# Designing a minibinder for rice photolyase

The target is the photolyase/cryptochrome alpha/beta domain of deoxyribodipyrimidine photo-lyase from Oryza sativa subsp. japonica.

Target sequence: GPVVYWMLRDQRLADNWALLHAAGLAAASASPLAVAFALFPRPFLLSARRRQLGFLLRGLRRLAADAAARHLPFFLFTGGPAEIPALVRRLGASTLVADFSPLRPVREALDAVVGDLRREAPGVAVHQVDAHNV

Starting binder: SIFDLLGIDPSLFLDVDPEEFIRDNDLILLYIVFFTEDGIEYDAYQYEDKDGNMYALVEIDGDPDNSFIVKVPN

Here is the predicted structure of the unmutated complex.
């Protein structure tokens, strides 16, 4: 089944180790690869200045265009990551590859998503990739 | 195809104004999918109603006037 890469810290398609890992899994199983990106709206929106918000929105469109150029569907979750498990189930995904994040709210959200997957889709493999593999 | 992956069959589009349909049925946006198929760029807005029925609003080339809405499988 499809592989879903949940982009967290490494927000680029080039030189992205976690994405390369996800692409390798998808290629090995002749399965589609999709990218998921979730907004964390309350802390982000409350602290963002107008120029910072405008920059982020332009960056997301560019990131989505880069994904499209690689024929990767780019899923943007506008209300946070809680719907990622439902997407995984809808796609019949075999694997979720999650990037690492040092930020506590993101780690807690990741743990919640993984918990939901363990309850709702226990057959899905979860790979957490840390760019600092030492 | 990416349409097949998403469960979107464009031939099943609803004969409605998408903005009115979304508003009148209180649809909630879950996520947006950006993709290219056969050289055409699409934005697919995935919605859900209160009963769990799912719909995709598909905008072609990011043009809200060139769009359709279709029911998709749960």
């Amino acid at each position: 089944g499809p592989v879903v890469y949940w982009m967290l810290r490494d927000q680029r398609l080039a030189d992205n180790w976690a994405l390369l890992h996800a692409a390798g899994l998808a290629a090995a199983s002749a399965s589609p690869l999709a990218v998921a990106f979730a907004l964390f709206p309350r802390p982000f929106l409350l602290s963002a200045r107008r120029r910072q918000l405008g920059f982020l929105l332009r960056g997301l469109r560019r990131l989505a265009a880069d994904a499209a150029a690689r024929h990767l569907p780019f899923f943007l979750f506008t209300g946070g990551p809680a719907e990622i498990p439902a997407l995984v189930r809808r796609l019949g995904a075999s694997t979720l590859v999650a990037d690492f994040s040092p930020l506590r709210p993101v780690r807690e959200a990741l743990d919640a998503v993984v918990g939901d997957l363990r309850r709702e889709a226990p057959g899905v493999a979860v790979h957490q990739v840390d760019a600092h593999n030492v | 195809s990416i349409f097949d992956l998403l469960g979107i069959d464009p031939s099943l589009f609803l004969d409605v104004d998408p903005e009115e349909f979304i508003r009148d049925n209180d649809l909630i946006l879950l996520y947006i999918v950006f993709f290219t198929e056969d050289g055409i760029e699409y934005d697919a807005y995935q919605y859900e109603d209160k009963d769990g029925n799912m719909y995709a609003l598909v905008e072609i080339d990011g043009d809200p006037d060139n769009s359709f809405i279709v029911k998709v499988p749960n």

All structures and binding effects here come from computation rather than measurement.

## The first strand and its surroundings

Round 1. Binder Tyr31 rests against target Phe75, Phe77 and Leu87, Phe35 meets target Pro73, and Asn74 grazes target Arg90. True or false: Y31I+F35I+N74Y would boost the binder's affinity.

Prediction: False; affinity falls sharply. No reliable complex emerges, perhaps because two aromatic rings leave the interface. The starting design remains the running best, the base for each round until something improves on it.

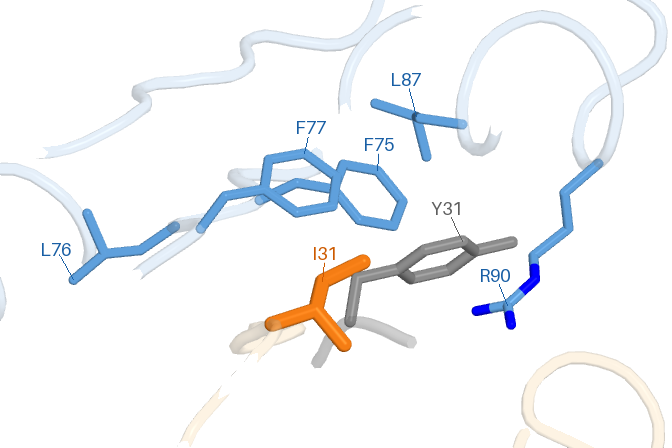
Y31I near target Phe75, Phe77 and Leu87, with the old side chain gray, the new orange and target residues blue. These views use one predicted model apiece and draw its polar contacts as dashes; a bond that most other predictions lack is treated as absent in the text.

Round 2. Binder Ile22 and Asn66 have no lasting target contact. Gain, loss or no change from I22L+N66D?

Prediction: Essentially no change. Leu22 reaches target Arg50, and contacts form with target Leu53 and Ala48, yet they bring no evident benefit. Neither substitution is kept.

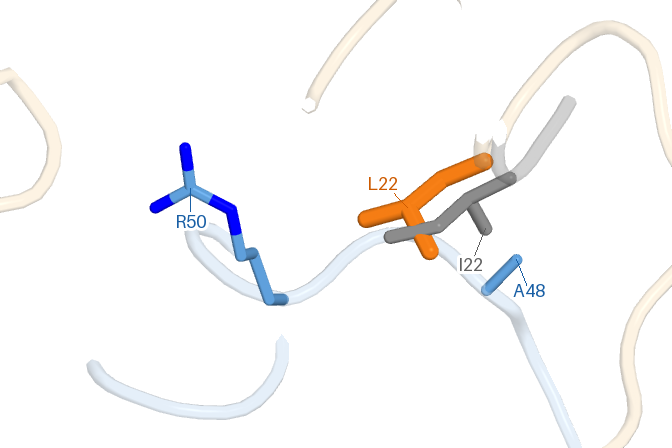
I22L near target Ala48 and Arg50, with the old binder overlaid on the new pose.

Round 3. Binder Val33 touches target Phe75, while binder Met54 and the backbone of binder Pro73 engage target Arg90. After V33M+M54W+P73Y, how well does this binder bind?

Prediction: Probably far less well. Its placement becomes uncertain, possibly because the bulkier side chains crowd the interface.

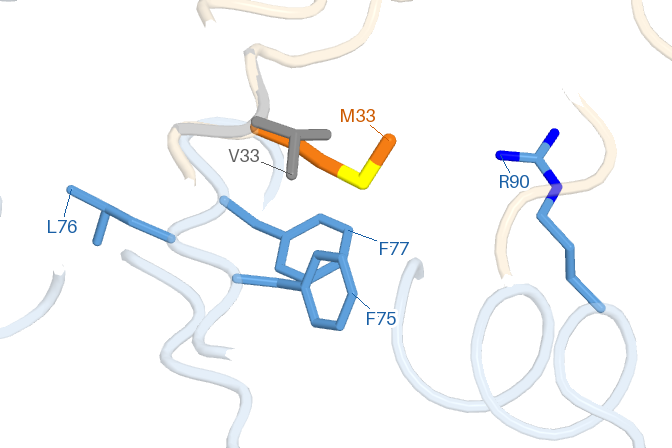
V33M near target Phe75 and Arg90, with the old binder overlaid.

Round 4. Binder Phe34 lies against target Arg61, Ala64, Phe74 and Leu76, with a backbone hydrogen bond to Phe74; Gln46 brushes target Arg90. True or false: F34Q+Q46T would raise affinity.

Prediction: False; affinity drops steeply. No dependable binding mode remains. Polar glutamine plausibly suits this largely hydrophobic patch poorly, though its effect is not isolated.

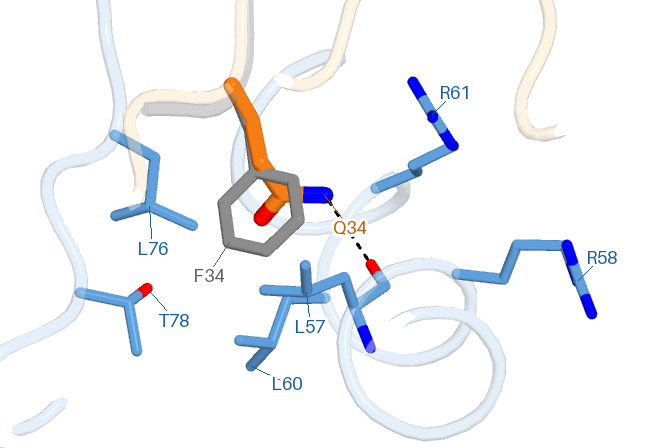
F34Q near target Arg61 and Leu76, with the old binder overlaid.

## The first helix and first strand

Round 5. Binder Leu5 contacts target Pro32 and Leu91, Leu30 skims target Phe77, Thr78 and Glu83, and Val33 meets target Phe75. Gain, loss or no change from L5V+L30T+V33Y?

Prediction: A large loss. The binder finds no convincing position. Val5 may reach too little, or Tyr33 may need too much room.

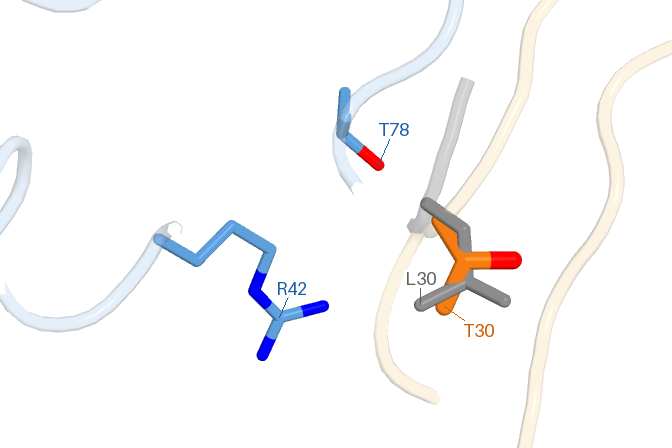
L30T near target Arg42 and Thr78, with the old binder overlaid.

Round 6. Binder Ile2 touches target Pro73, Leu5 meets target Pro32 and Leu91, and Tyr31 covers target Phe75, Phe77 and Leu87. After I2N+L5F+Y31F, how well does this binder bind?

Prediction: Probably much less well. The complex is too uncertain to interpret, although losing Ile2's packing or Tyr31's hydroxyl could matter.

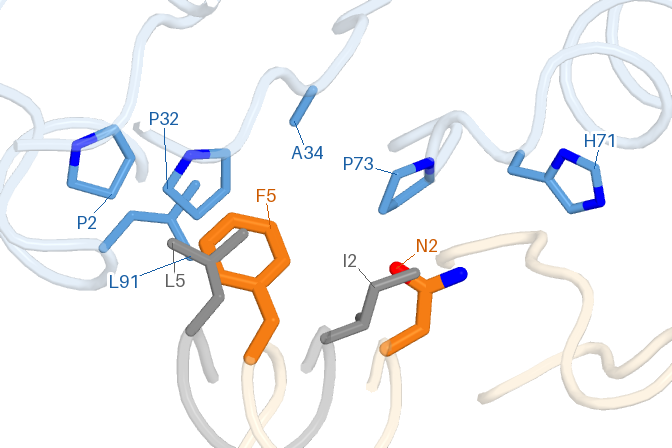
L5F and I2N near target Pro32, Pro73 and Leu91.

Round 7. Binder Leu5 sits on target Pro32 and Leu91, Thr36 grazes target Ala68, and Ile60 has no stable contact. True or false: L5F+T36S+I60V would boost affinity.

Prediction: True, affinity goes up, and all three enter the running best. Phe5 adds target Pro2 and Pro73 to its partners, while Ser36 and Val60 add none. The broader ring may outweigh the loss of Ile2's packing and of backbone hydrogen bonds to target Arg90. Round 6 also includes L5F, so accompanying substitutions matter.

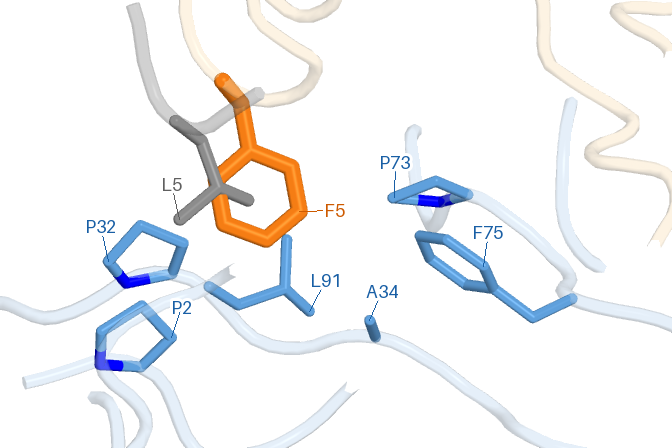
L5F near target Pro2, Pro32, Pro73 and Leu91.

Round 8. Binder Phe34 contacts target Ala64, Phe74 and Leu76, Ser36 brushes target Ala68, and binder Leu57 meets target Arg50. Gain, loss or no change from F34I+S36I+L57Y?

Prediction: A heavy loss. No trustworthy arrangement appears. Among other possibilities, branched Ile34 may fail to cover the surface that a flat ring does.

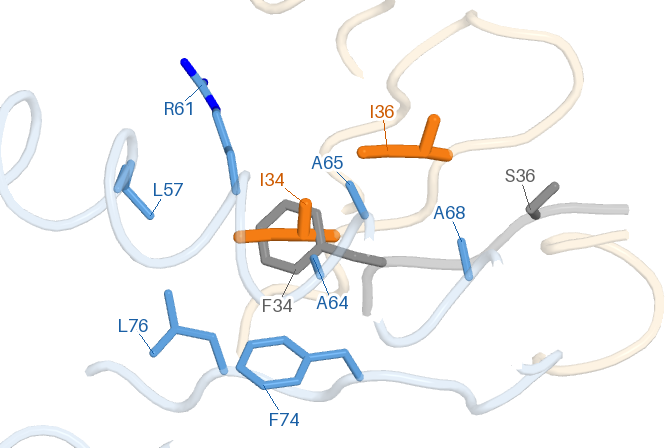
F34I and S36I near target Ala64, Ala68 and Phe74.

Round 9. Binder Glu19 forms a salt bridge with target Arg50, Val33 touches target Phe75, and Phe34 meets target Ala64, Phe74 and Leu76. After E19D+V33R+F34Y, how well does this binder bind?

Prediction: Probably far more weakly. Its position is unresolved. Burying a charge and a hydroxyl against hydrophobic residues may be costly.

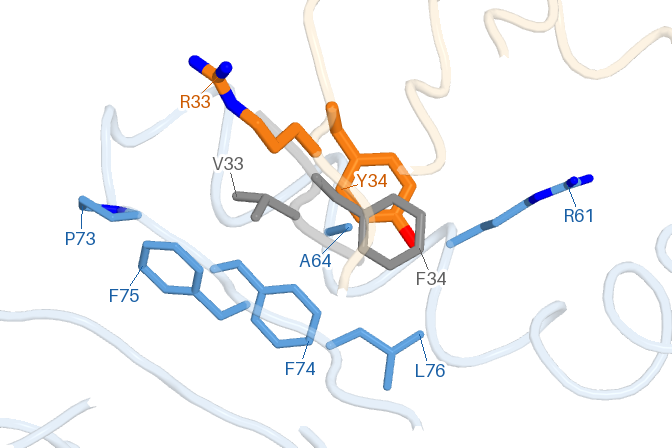
F34Y and V33R near target Phe74, Phe75 and Leu76.

Round 10. Binder Phe5 covers target Pro2, Pro32, Pro73 and Leu91, Leu29 skims target Leu53 and Thr78, and Ile32 packs and pairs backbones with target Leu76. True or false: F5L+L29P+I32T would strengthen binding.

Prediction: False; affinity falls a long way. No credible complex results. The helix loses its ring, and proline, lacking a backbone NH, may distort the strand.

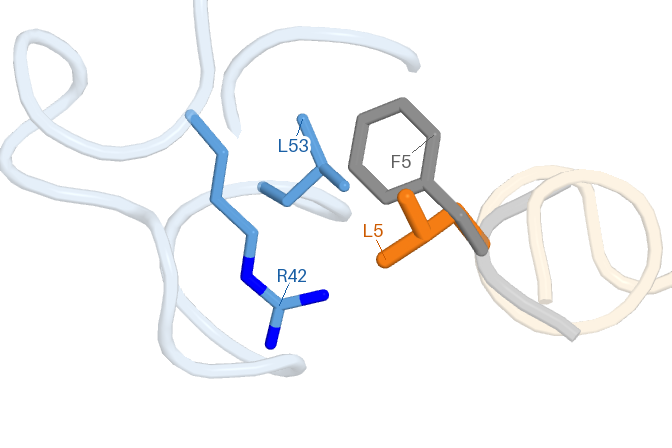
F5L with target Arg42 and Leu53, with the old binder overlaid.

Round 11. Binder Ile2 now only grazes target His71 and Pro73, and Phe13 has no persistent contact. Gain, loss or no change from I2Q+F13G?

Prediction: Gain, and both join the running best. Gln2 rests on target Pro73 and hydrogen-bonds to the backbone of target His71. Its amide may secure the helix tip, though Gly13 could help indirectly.

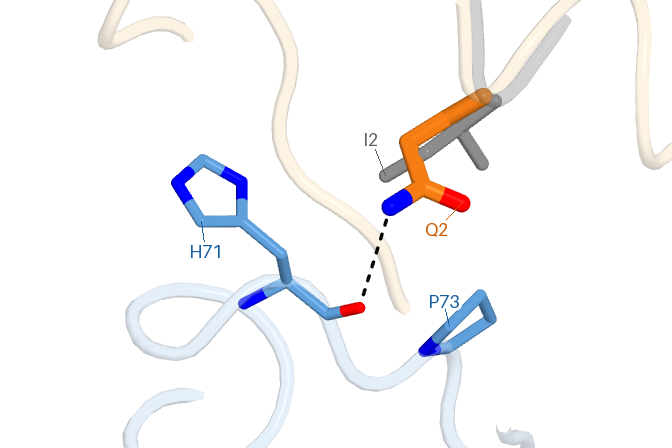
I2Q near target His71 and Pro73.

## The sheet and its flanking contacts

Round 12. Binder Ile32 pairs with target Leu76, Phe34 contacts target Arg61, Ala64, Phe74 and Leu76, and Met54 leans on target Arg90. After I32S+F34V+M54W, how well does this binder bind?

Prediction: Probably less well. Backbone pairing survives and Trp54 still meets target Arg90, but Val34 packs only against target Ala64, and Tyr31 loses target Leu87 and Arg90. Pairing apparently needs support from side-chain packing.

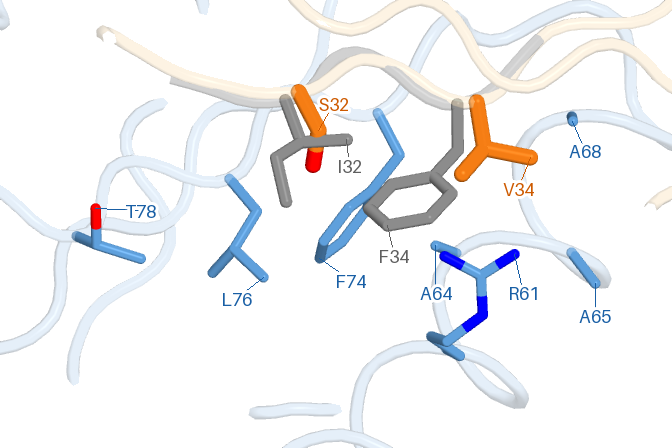
F34V and I32S near target Ala64, Phe74 and Leu76.

Round 13. Binder Ser36 now hydrogen-bonds to the backbone of target Ala68, and Asp43 forms a salt bridge with target Arg61. True or false: S36I+D43I would boost affinity.

Prediction: False; affinity goes down. Ile36 touches target Ala68 and Ala69, Ile43 has no lasting partner, and Tyr31's bond to target Arg90 disappears. New contacts, including a salt bridge from binder Glu48 to that arginine, seemingly cannot repay the lost polar interactions.

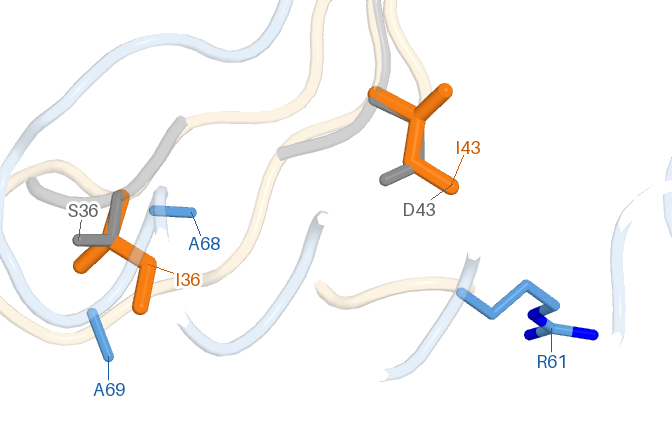
S36I and D43I near target Arg61, Ala68 and Ala69.

Round 14. Binder Phe5 nestles among target Pro2, Pro32, Ala34, Pro73 and Leu91. Binder Tyr31 covers target Phe75, Phe77 and Leu87 and hydrogen-bonds to Arg90. Gain, loss or no change from F5Q+Y31E?

Prediction: A large loss. The binder has no clear placement, probably because polar and charged groups now face two hydrophobic patches.

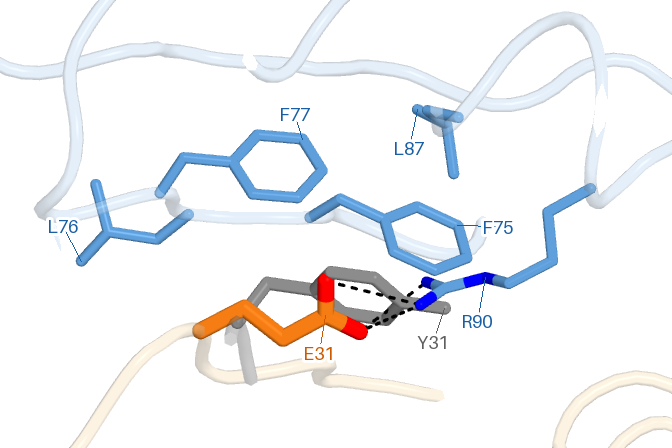
Y31E near target Phe75, Phe77, Leu87 and Arg90.

Round 15. Binder Glu41 brushes target Ala65, while loop residues Leu14 and Asp61 make no regular contact. After L14K+E41P+D61P, how well does this binder bind?

Prediction: Probably slightly better, and all three are carried forward. None holds a target contact, so contacts do not explain the gain. The prolines might stiffen the binder.

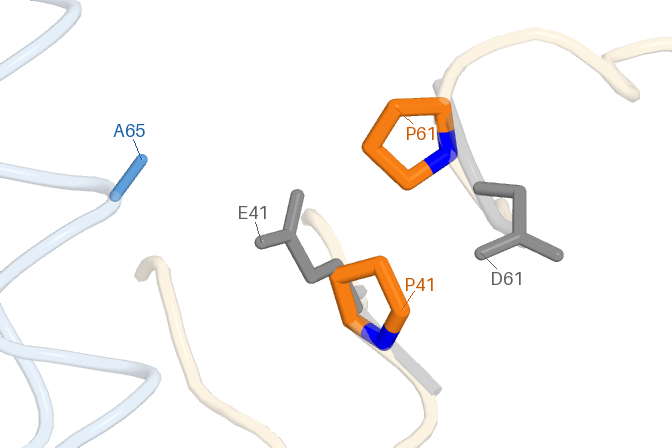
E41P and D61P, shown with target Ala65.

Round 16. Binder Gln2 touches target Pro73 and hydrogen-bonds to the target backbone at His71, as Ser36 does at Ala68. True or false: Q2Y+S36L would raise affinity.

Prediction: False; affinity drops sharply. Tyr2 keeps its predecessor's contacts and adds packing against target His71, while Leu36 trades its hydrogen bond for packing. Despite gains elsewhere, Phe5 loses target Pro2 and Phe35 loses target Pro73, suggesting that the added bulk shifts the binder.

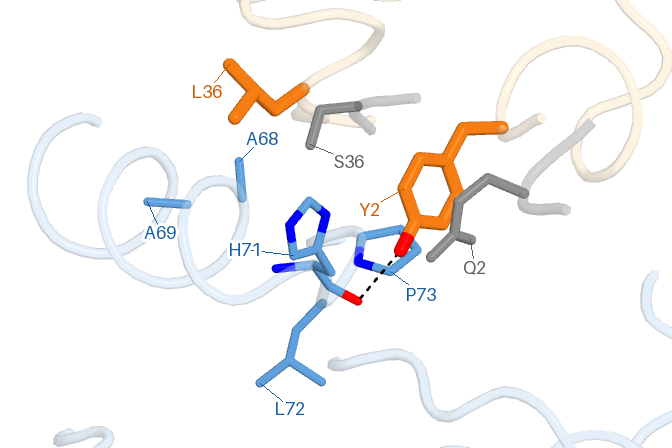
Q2Y and S36L near target Ala68, His71 and Pro73.

Round 17. Binder Tyr31 engages target Phe75, Phe77, Leu87 and Arg90, and Ile32 pairs with target Leu76. Gain, loss or no change from Y31V+I32V?

Prediction: Loss. Val32 preserves the pairing, and Val31 touches target Phe75, Leu76 and Phe77 but misses Leu87 and Arg90. Binder Met54 also leaves that arginine. Tyrosine's reach and hydroxyl may be worth more than the new salt bridges from binder Glu19 to target Arg50 and Arg51.

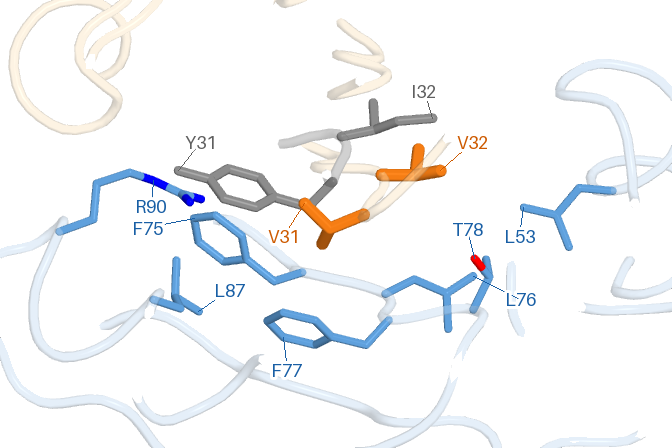
Y31V and I32V near target Phe75, Leu76, Leu87 and Arg90.

Round 18. Binder Ile32 and Ser36 hydrogen-bond to the target backbone at Leu76 and Ala68 respectively, and Phe35 rests on target Pro73. After I32Q+F35L+S36M, how well does this binder bind?

Prediction: Probably much less well. No reliable complex forms, perhaps because the strand loses both a ring and a small hydrogen-bonding side chain.

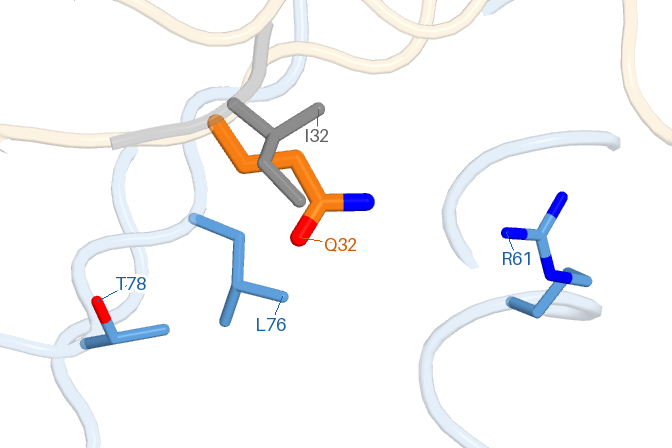
I32Q near target Arg61, Leu76 and Thr78.

## The whole interface

The overall best design comes from round 15 and carries I2Q+L5F+F13G+L14K+T36S+E41P+I60V+D61P. It is predicted to bind far better than the start, with a confidently modelled interface.

Final binder: SQFDFLGIDPSLGKDVDPEEFIRDNDLILLYIVFFSEDGIPYDAYQYEDKDGNMYALVEVPGDPDNSFIVKVPN

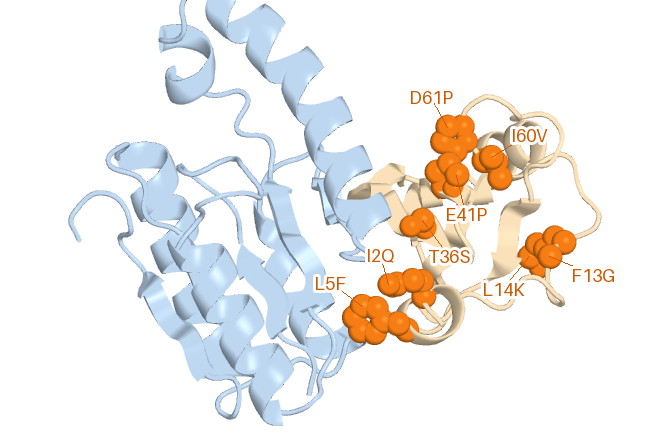
The final complex, with the target pale blue, the binder pale orange and side chains that differ from the start as orange spheres.

The predictions favor a binder strand whose positions 32 and 34 pair with the target backbone at Leu76 and Phe74. Hydrophobic side chains surround that pairing: Tyr31 covers target Phe75, Phe77 and Leu87 while bonding to Arg90, compact Val33 meets target Phe75, Phe34 spans target Ala64, Phe74 and Leu76, and Phe35 meets target Pro73. Beyond the strand, Phe5 fills the target's proline-rich patch and Met54 lies against target Arg90. At the edges, the favored side chains are polar, with Gln2 and small Ser36 bonding to the target backbone.

Because substitutions come in groups, individual preferences remain inferences. The predictions disfavor designs that shrink the aromatic residues or make them polar, enlarge positions 33 or 36, or exchange polar edge contacts for hydrophobic bulk.